Reshaping a nanobody against a bacterial Hpt domain

The target is a bacterial Hpt domain-containing protein, from a family known for relaying phosphoryl groups in signalling. The site is a helical surface where hydrophobic side chains lie among charged ones, many of them acidic.

Target sequence: MSSTPIDVQAGIARIGDAEIWKEIVHDYIEVVEGLICEIGSSIRNQDALKLRQDAHAIKGSSLELQAGGMADLAAELEMMGRESRLDGSQEKYGQIQEEFRSLINFLSTTEGISVSG

The binder is a 125-residue nanobody that meets this surface with all three CDR loops.

Starting sequence: QVQLVESGGGSVQAGGSLRLSCAASGYTSLIRVMGWFRQAPGKEREGVAALRTKSGSTYYADSVKGRFTVSLDNAKNTVYLQMNSLKPEDTALYYCAARLFLTPGPLEPERYDYWGQGTQVTVSA

Computed backbone of the complex, before any changes:
Amino acid sequence: MSSTPIDVQAGIARIGDAEIWKEIVHDYIEVVEGLICEIGSSIRNQDALKLRQDAHAIKGSSLELQAGGMADLAAELEMMGRESRLDGSQEKYGQIQEEFRSLINFLSTTEGISVSG
Amino acid sequence: QVQLVESGGGSVQAGGSLRLSCAASGYTSLIRVMGWFRQAPGKEREGVAALRTKSGSTYYADSVKGRFTVSLDNAKNTVYLQMNSLKPEDTALYYCAARLFLTPGPLEPERYDYWGQGTQVTVSA
């Protein structure tokens, strides 16, 4: 099983244009960074509905880009929000932050995509 | 949540002009694409115009190029569709739509998650 955070070739093939793919990936990074911050706040405030909604958005966009690790972790956070069972959510939050960091590092070192942060 | 409210529809004679407005509220700072769609009776919903909010890039259906202009007022979180040289074929229910994620198909309705209720445009011969 590949350990890469994002399947670049599959993502480009799905989108059909490498330049459009790069634009979408750059935007994904900005949007997901914001949504991860919102999830941290939702966990601190025990706001299960907001957690579910923001995690759902990360899951959907991650699937569009073939970012499987992000999609899987977002799906777990979404389920915790859906079931209003936030035990373990702080640990899962840490895991999605780490996965996001790995994705950014992968893109900057492998694909030459510059990101701020 | 993102909420979208259209206005500006109405009746006009062929050759006339109308300007549609779509006011967005909620998570508006995260909106990445805004689009205008239309649906005539007995037809499928089709993309008319779209705008990528960050870059300002615009996209138009071939049938409206040169006649319609999409624009964004960031201060008001409002997207506009200026429709000039209207034809009877432009008669439809017009919808505003938005997505928080940049999408490769800006005129494809299935890629949008937030929709307004629509505003009717009727163009008489």

Residues are numbered sequentially along each chain, with no antibody numbering scheme. Each mutant is built on the best design so far, called the template, and every replacement is in the nanobody. All structures and changes in binding here are computed, not measured.

1. Versus the template, L30Y with L102N is predicted to bind worse. In CDR1, L30 only grazes target L35, while L102 in CDR3 rests on target E23, I24 and D27, with a backbone hydrogen bond to the last. The mutant has no reliable pose, and the two effects cannot be separated.

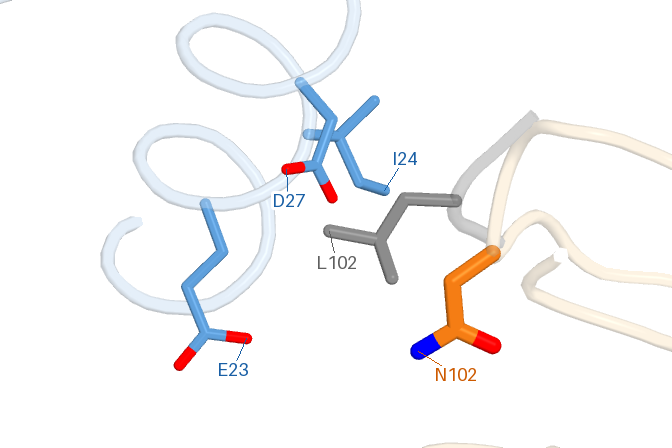
L102N beside target E23, I24 and D27, with the old side chain gray, the new one orange and the target's residues blue. These views use one predicted model apiece and draw its polar contacts as dashes; a bond that most other predictions lack is treated as absent in the text.

2. The L30Y and P104I mutant is predicted to bind much more tightly and becomes the template. The larger Y30 lies against target V31 and G34. In CDR3, I104 keeps the proline's contact with target I15 but loses target I24, and binder R99 gains a salt bridge to target E64. Better packing or a freer loop could explain the gain, but neither replacement is tested alone.

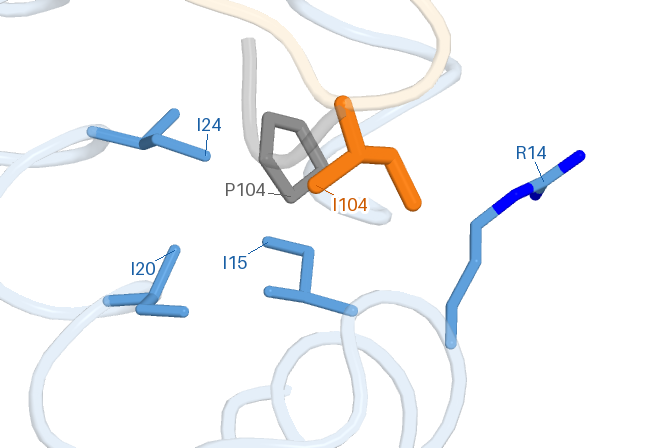
P104I with target R14, I15, I20 and I24.

3. The predicted effect of L102F on binding is detrimental. The ring packs against target I20 and I24, giving up the leucine's contacts with target E23 and D27, including the backbone hydrogen bond. Extra hydrophobic bulk seems a poor trade for touching those acids.

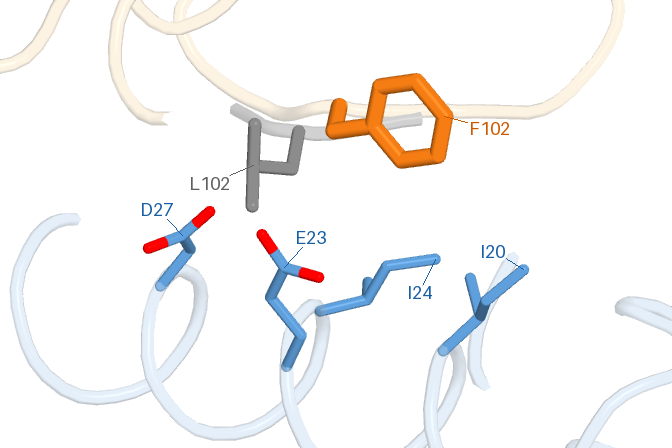
L102F with target I20, E23, I24 and D27.

4. R32W with R99S is expected to bind far worse than the template. R32 in CDR1 lies along target V31 and forms salt bridges with target D27 and E30, while R99 pairs with target E64. Neither new side chain is positive, which may matter on so acidic a surface, and no dependable pose emerges.

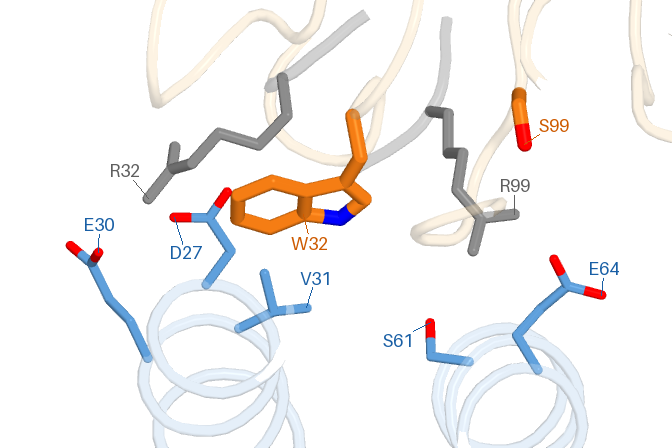
R32W and R99S with target D27, E30, V31, S61 and E64.

5. The F101H mutant is modelled as binding much less tightly. In the template, this CDR3 phenylalanine nestles among target Y28, V31, V32, L35, A57, I58 and S61. Histidine is smaller and more polar, probably a poor match for this largely hydrophobic pocket, and the mutant's placement is uncertain.

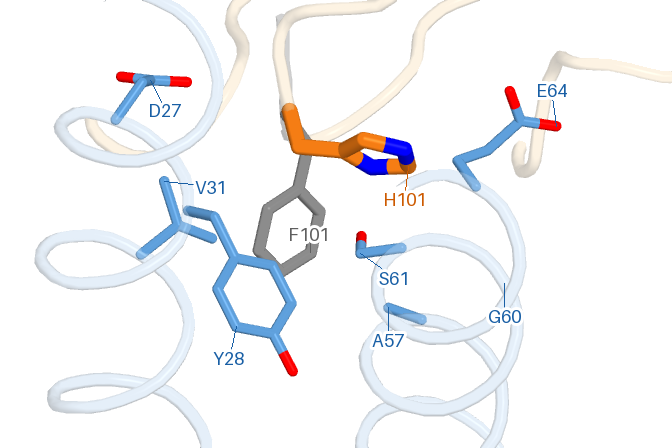
F101H with target D27, Y28, V31, A57, S61 and E64.

6. The computed effect of K54R with F101L is strongly detrimental, leaving no trustworthy pose. Arginine preserves the charge that CDR2's K54 offers target E30, whereas leucine takes the aromatic ring out of the pocket. That makes F101L the likelier cause, though the pair cannot prove it.

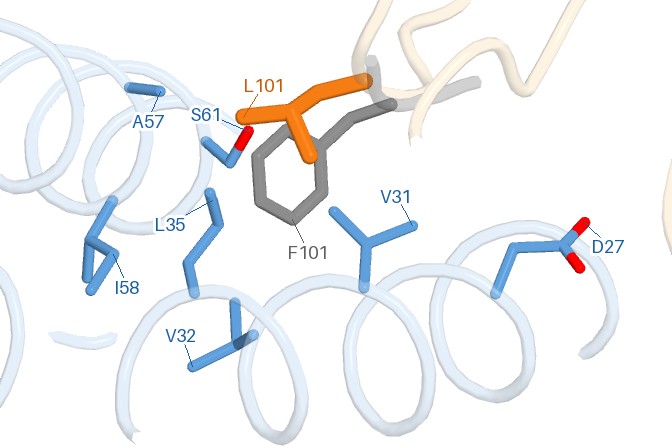
F101L with target V31, V32, L35, A57, I58 and S61.

7. Against the template, I104S is predicted to bind far worse. The isoleucine leans on target I15, and a small, polar serine presumably cannot cover that hydrophobic side chain. The complex can no longer be modelled with confidence.

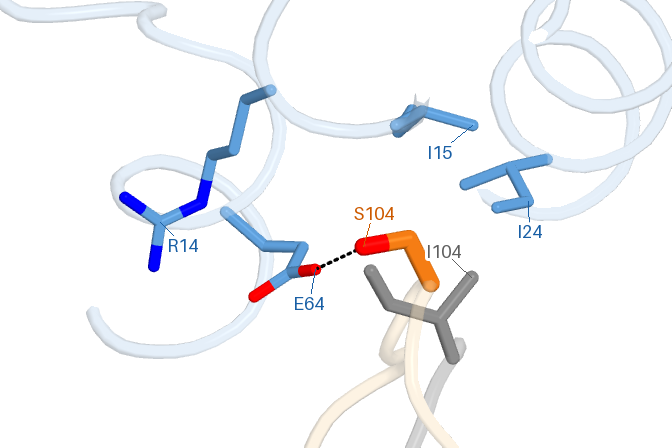
I104S with target R14, I15, I24 and E64.

8. The Y27D mutant is expected to bind much less tightly. This CDR1 tyrosine packs against target L35, E38 and D54 and hydrogen-bonds to target K50 and D54. Aspartate lacks the ring and would bring negative charge near those acids, which may be why no clear pose appears.

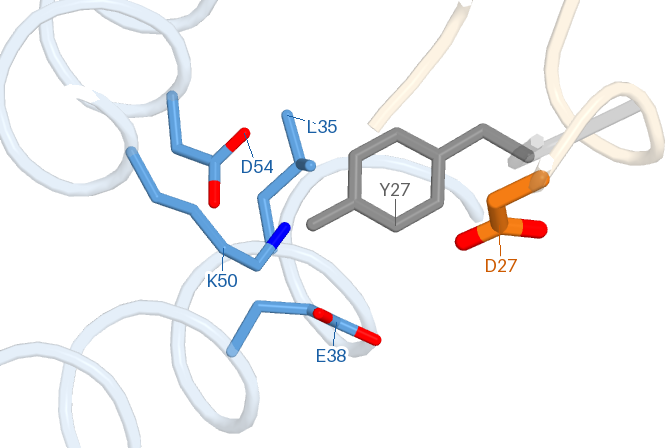
Y27D with target L35, E38, K50 and D54.

9. The modelled effect of Y114W is unfavorable. Y114 in CDR3 has no lasting contact with the target, and tryptophan merely brushes target Q53 and D54. The contacts do not explain the loss.

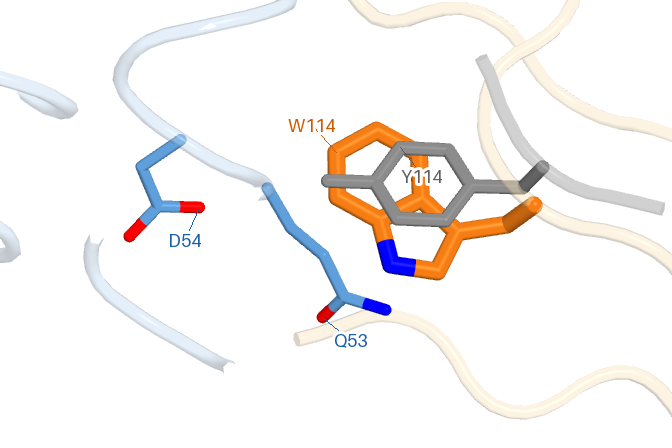
Y114W with target Q53 and D54.

10. Versus the template, F101Y is predicted to bind far worse. Tyrosine adds only a hydroxyl to the pocket-filling ring, yet the pose becomes unreliable. The pocket probably lacks either the room or a hydrogen-bonding partner for it.

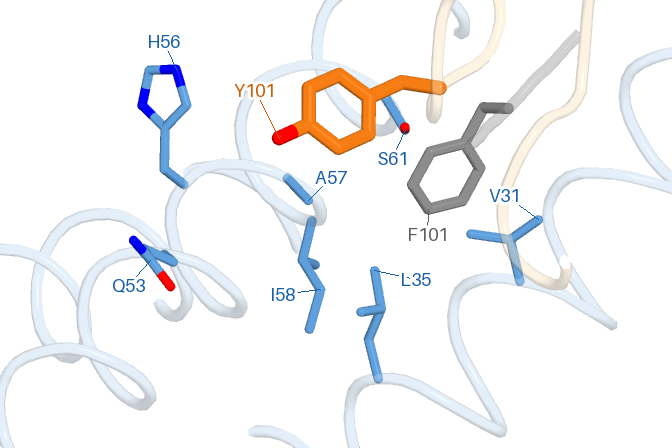
F101Y with target V31, L35, A57, I58 and S61.

11. The Y27I and F101L mutant is computed to bind much less tightly. I27 keeps none of the tyrosine's steady contacts. L101 touches target I24, D27, Y28 and S61 but misses much of the pocket. Binder L102 also loses its packing on target E23 and its hydrogen bond to target D27, and binder R111 comes near the like-charged target R14. Either replacement could be responsible.

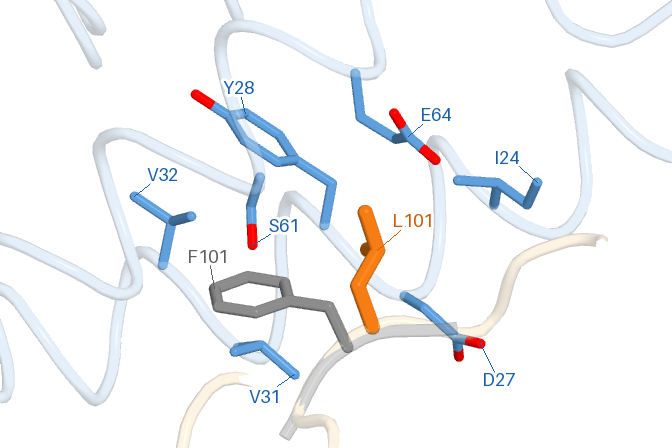
F101L with target I24, D27, Y28, V31, V32 and S61.

12. The predicted effect of R99L with L100P is strongly detrimental. In the template, these CDR3 neighbors supply a salt bridge to target E64 and packing on target L35, respectively. The mutant yields no convincing pose. Proline might distort the backbone just before binder F101, but its effect is not isolated.

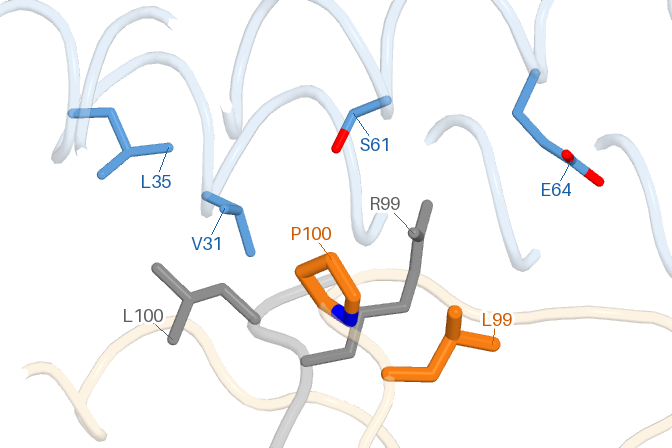
L100P and R99L with target V31, L35, S61 and E64.

13. R32E with L102V is expected to bind far worse than the template, and the nanobody shifts. E32 still touches target V31 but loses the salt bridges to target D27 and E30. V102 moves to target Y28, V31 and S61, with a backbone hydrogen bond to that serine. Binder F101 leaves target Y28, and binder K54 parts from target E30. Repulsion from the reversed charge is a plausible contributor.

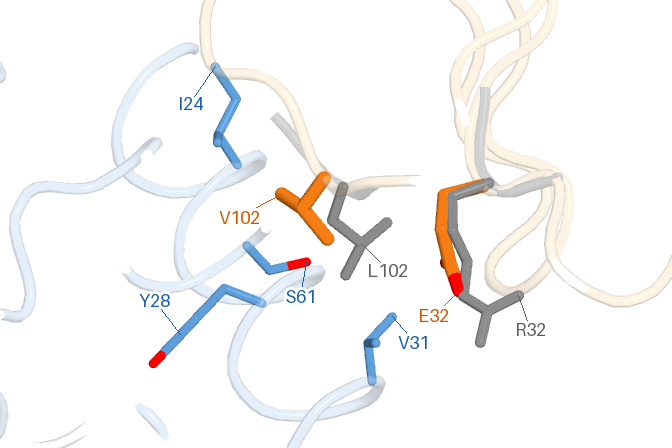
L102V and R32E with target I24, Y28, V31 and S61, the old binder laid onto the new pose.

14. The F101Y and I104W mutant is predicted to bind much less tightly, without a credible pose. These positions normally fill the pocket and cover target I15. Since F101Y alone causes a large predicted loss, little can be learned about the tryptophan.

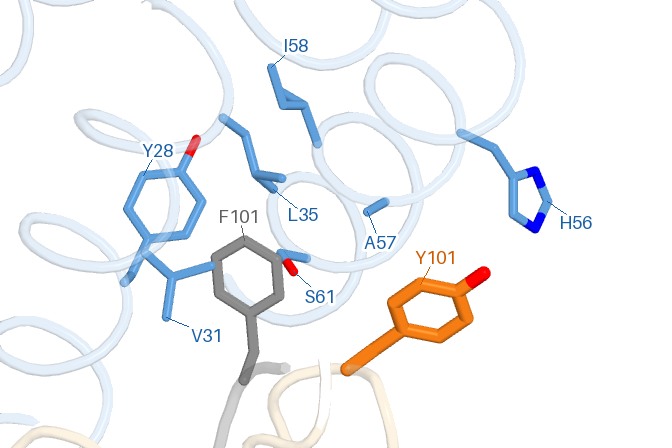
F101Y with target Y28, V31, L35, A57, I58 and S61.

15. The computed effect of K54R with P106L is favorable, and this mutant becomes the template. R54 keeps the salt bridge to target E30, and neither residue at CDR3 position 106 steadily touches the target. Arginine may pair better, or losing proline may relax the loop, but the contacts do not settle it.

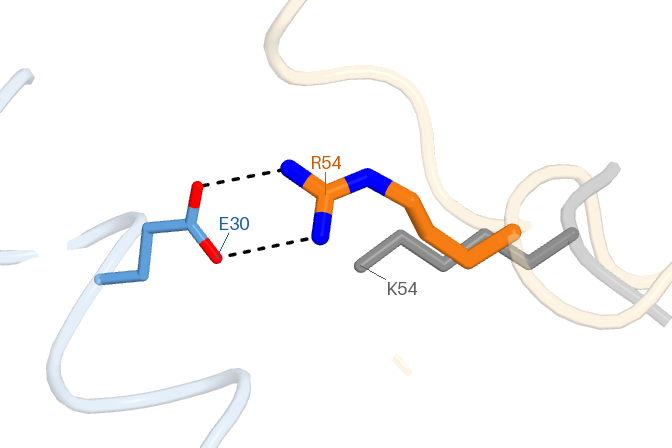
K54R with target E30.

16. Versus the template, L102N is predicted to bind better, and it is carried forward. Asparagine still packs against target I24 and D27 and hydrogen-bonds to target E23 and D27, suggesting that an amide suits this acidic edge. Binder R52 loses a salt bridge to target E23, while binder S55 gains a hydrogen bond to it. Binder Q1 and Y27 gain hydrogen bonds to target D54 and K50, respectively. Mutant 1 also carries L102N, with the opposite result, so its value seems to depend on the surrounding sequence.

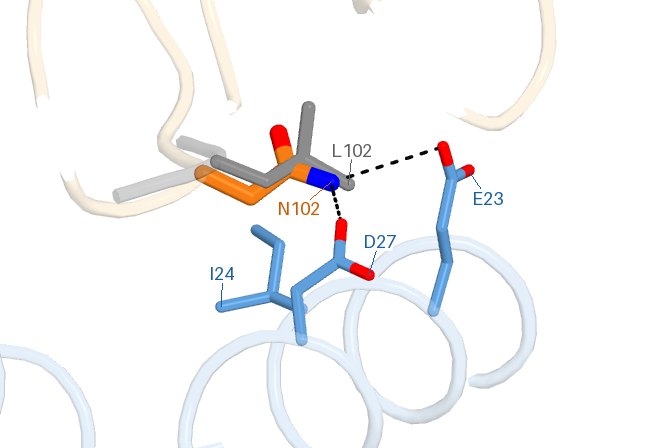
L102N with target E23, I24 and D27.

17. The R99H mutant is modelled as binding more tightly and becomes the template. Histidine gives up the salt bridge to target E64 and makes no steady contact. Binder Y30 gains a hydrogen bond to the backbone of target G34, while binder Q1 loses its bond to target D54 and binder Y27 lets go of target K50. The salt bridge appears dispensable, though the contacts do not clearly explain the gain.

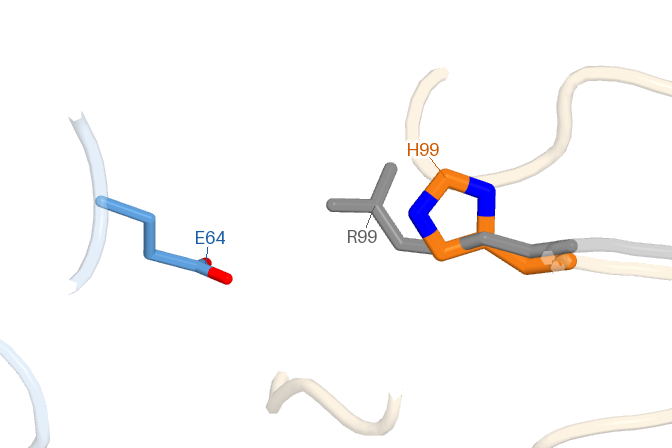
R99H with target E64.

18. The predicted effect of L100Q is strongly detrimental. Leucine packs on target L35, whereas glutamine only skims target V31, L35 and A57. Binder Y30 picks up target V31, but binder Y27 loses its packing on target L35 and E38 and its hydrogen bond to target D54. The leucine may therefore also help seat CDR1.

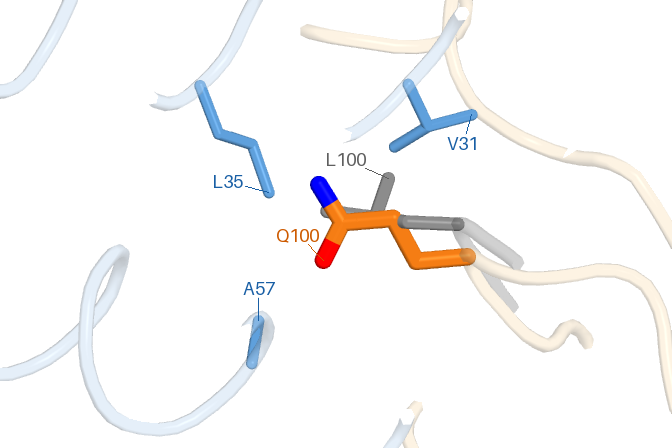
L100Q with target V31, L35 and A57.

The best design overall is mutant 17, carrying L30Y, K54R, R99H, L102N, P104I and P106L. It is predicted to bind far better than the start, with a confidently modelled interface.

Final sequence: QVQLVESGGGSVQAGGSLRLSCAASGYTSYIRVMGWFRQAPGKEREGVAALRTRSGSTYYADSVKGRFTVSLDNAKNTVYLQMNSLKPEDTALYYCAAHLFNTIGLLEPERYDYWGQGTQVTVSA

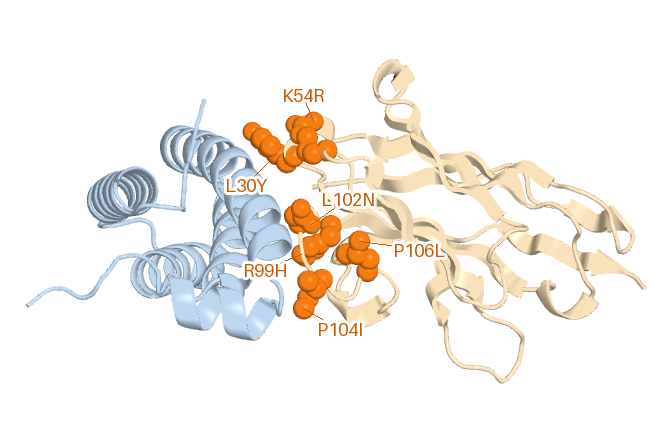
The whole final complex, with the target pale blue, the binder pale orange and side chains that differ from the start as orange spheres.

The predictions favor a hydrophobic center on the binder: F101 in the pocket around target Y28, V31 and I58, L100 on target L35, and I104 on target I15. Beside it, they favor binder Y27 against target L35, E38 and D54. The best design adds Y30 at target G34 and E38, though its own contribution is never isolated.

Around that center, the predictions favor positive charges and hydrogen-bond donors facing the target's acids. Binder R32 meets target D27 and E30, and binder R54 also meets that glutamate. Binder N102, in the later templates, bonds to target E23 and D27. Binder T103 and R111 engage target E64, while position 99 does better with histidine than with arginine.

What the predictions disfavor on the binder is any tested substitute for F101, polar side chains at 100 or 104, aspartate at 27, and bulkier rings at 102 or 114. Removing the positive charge at 32 also looks risky, although that evidence comes only from paired replacements.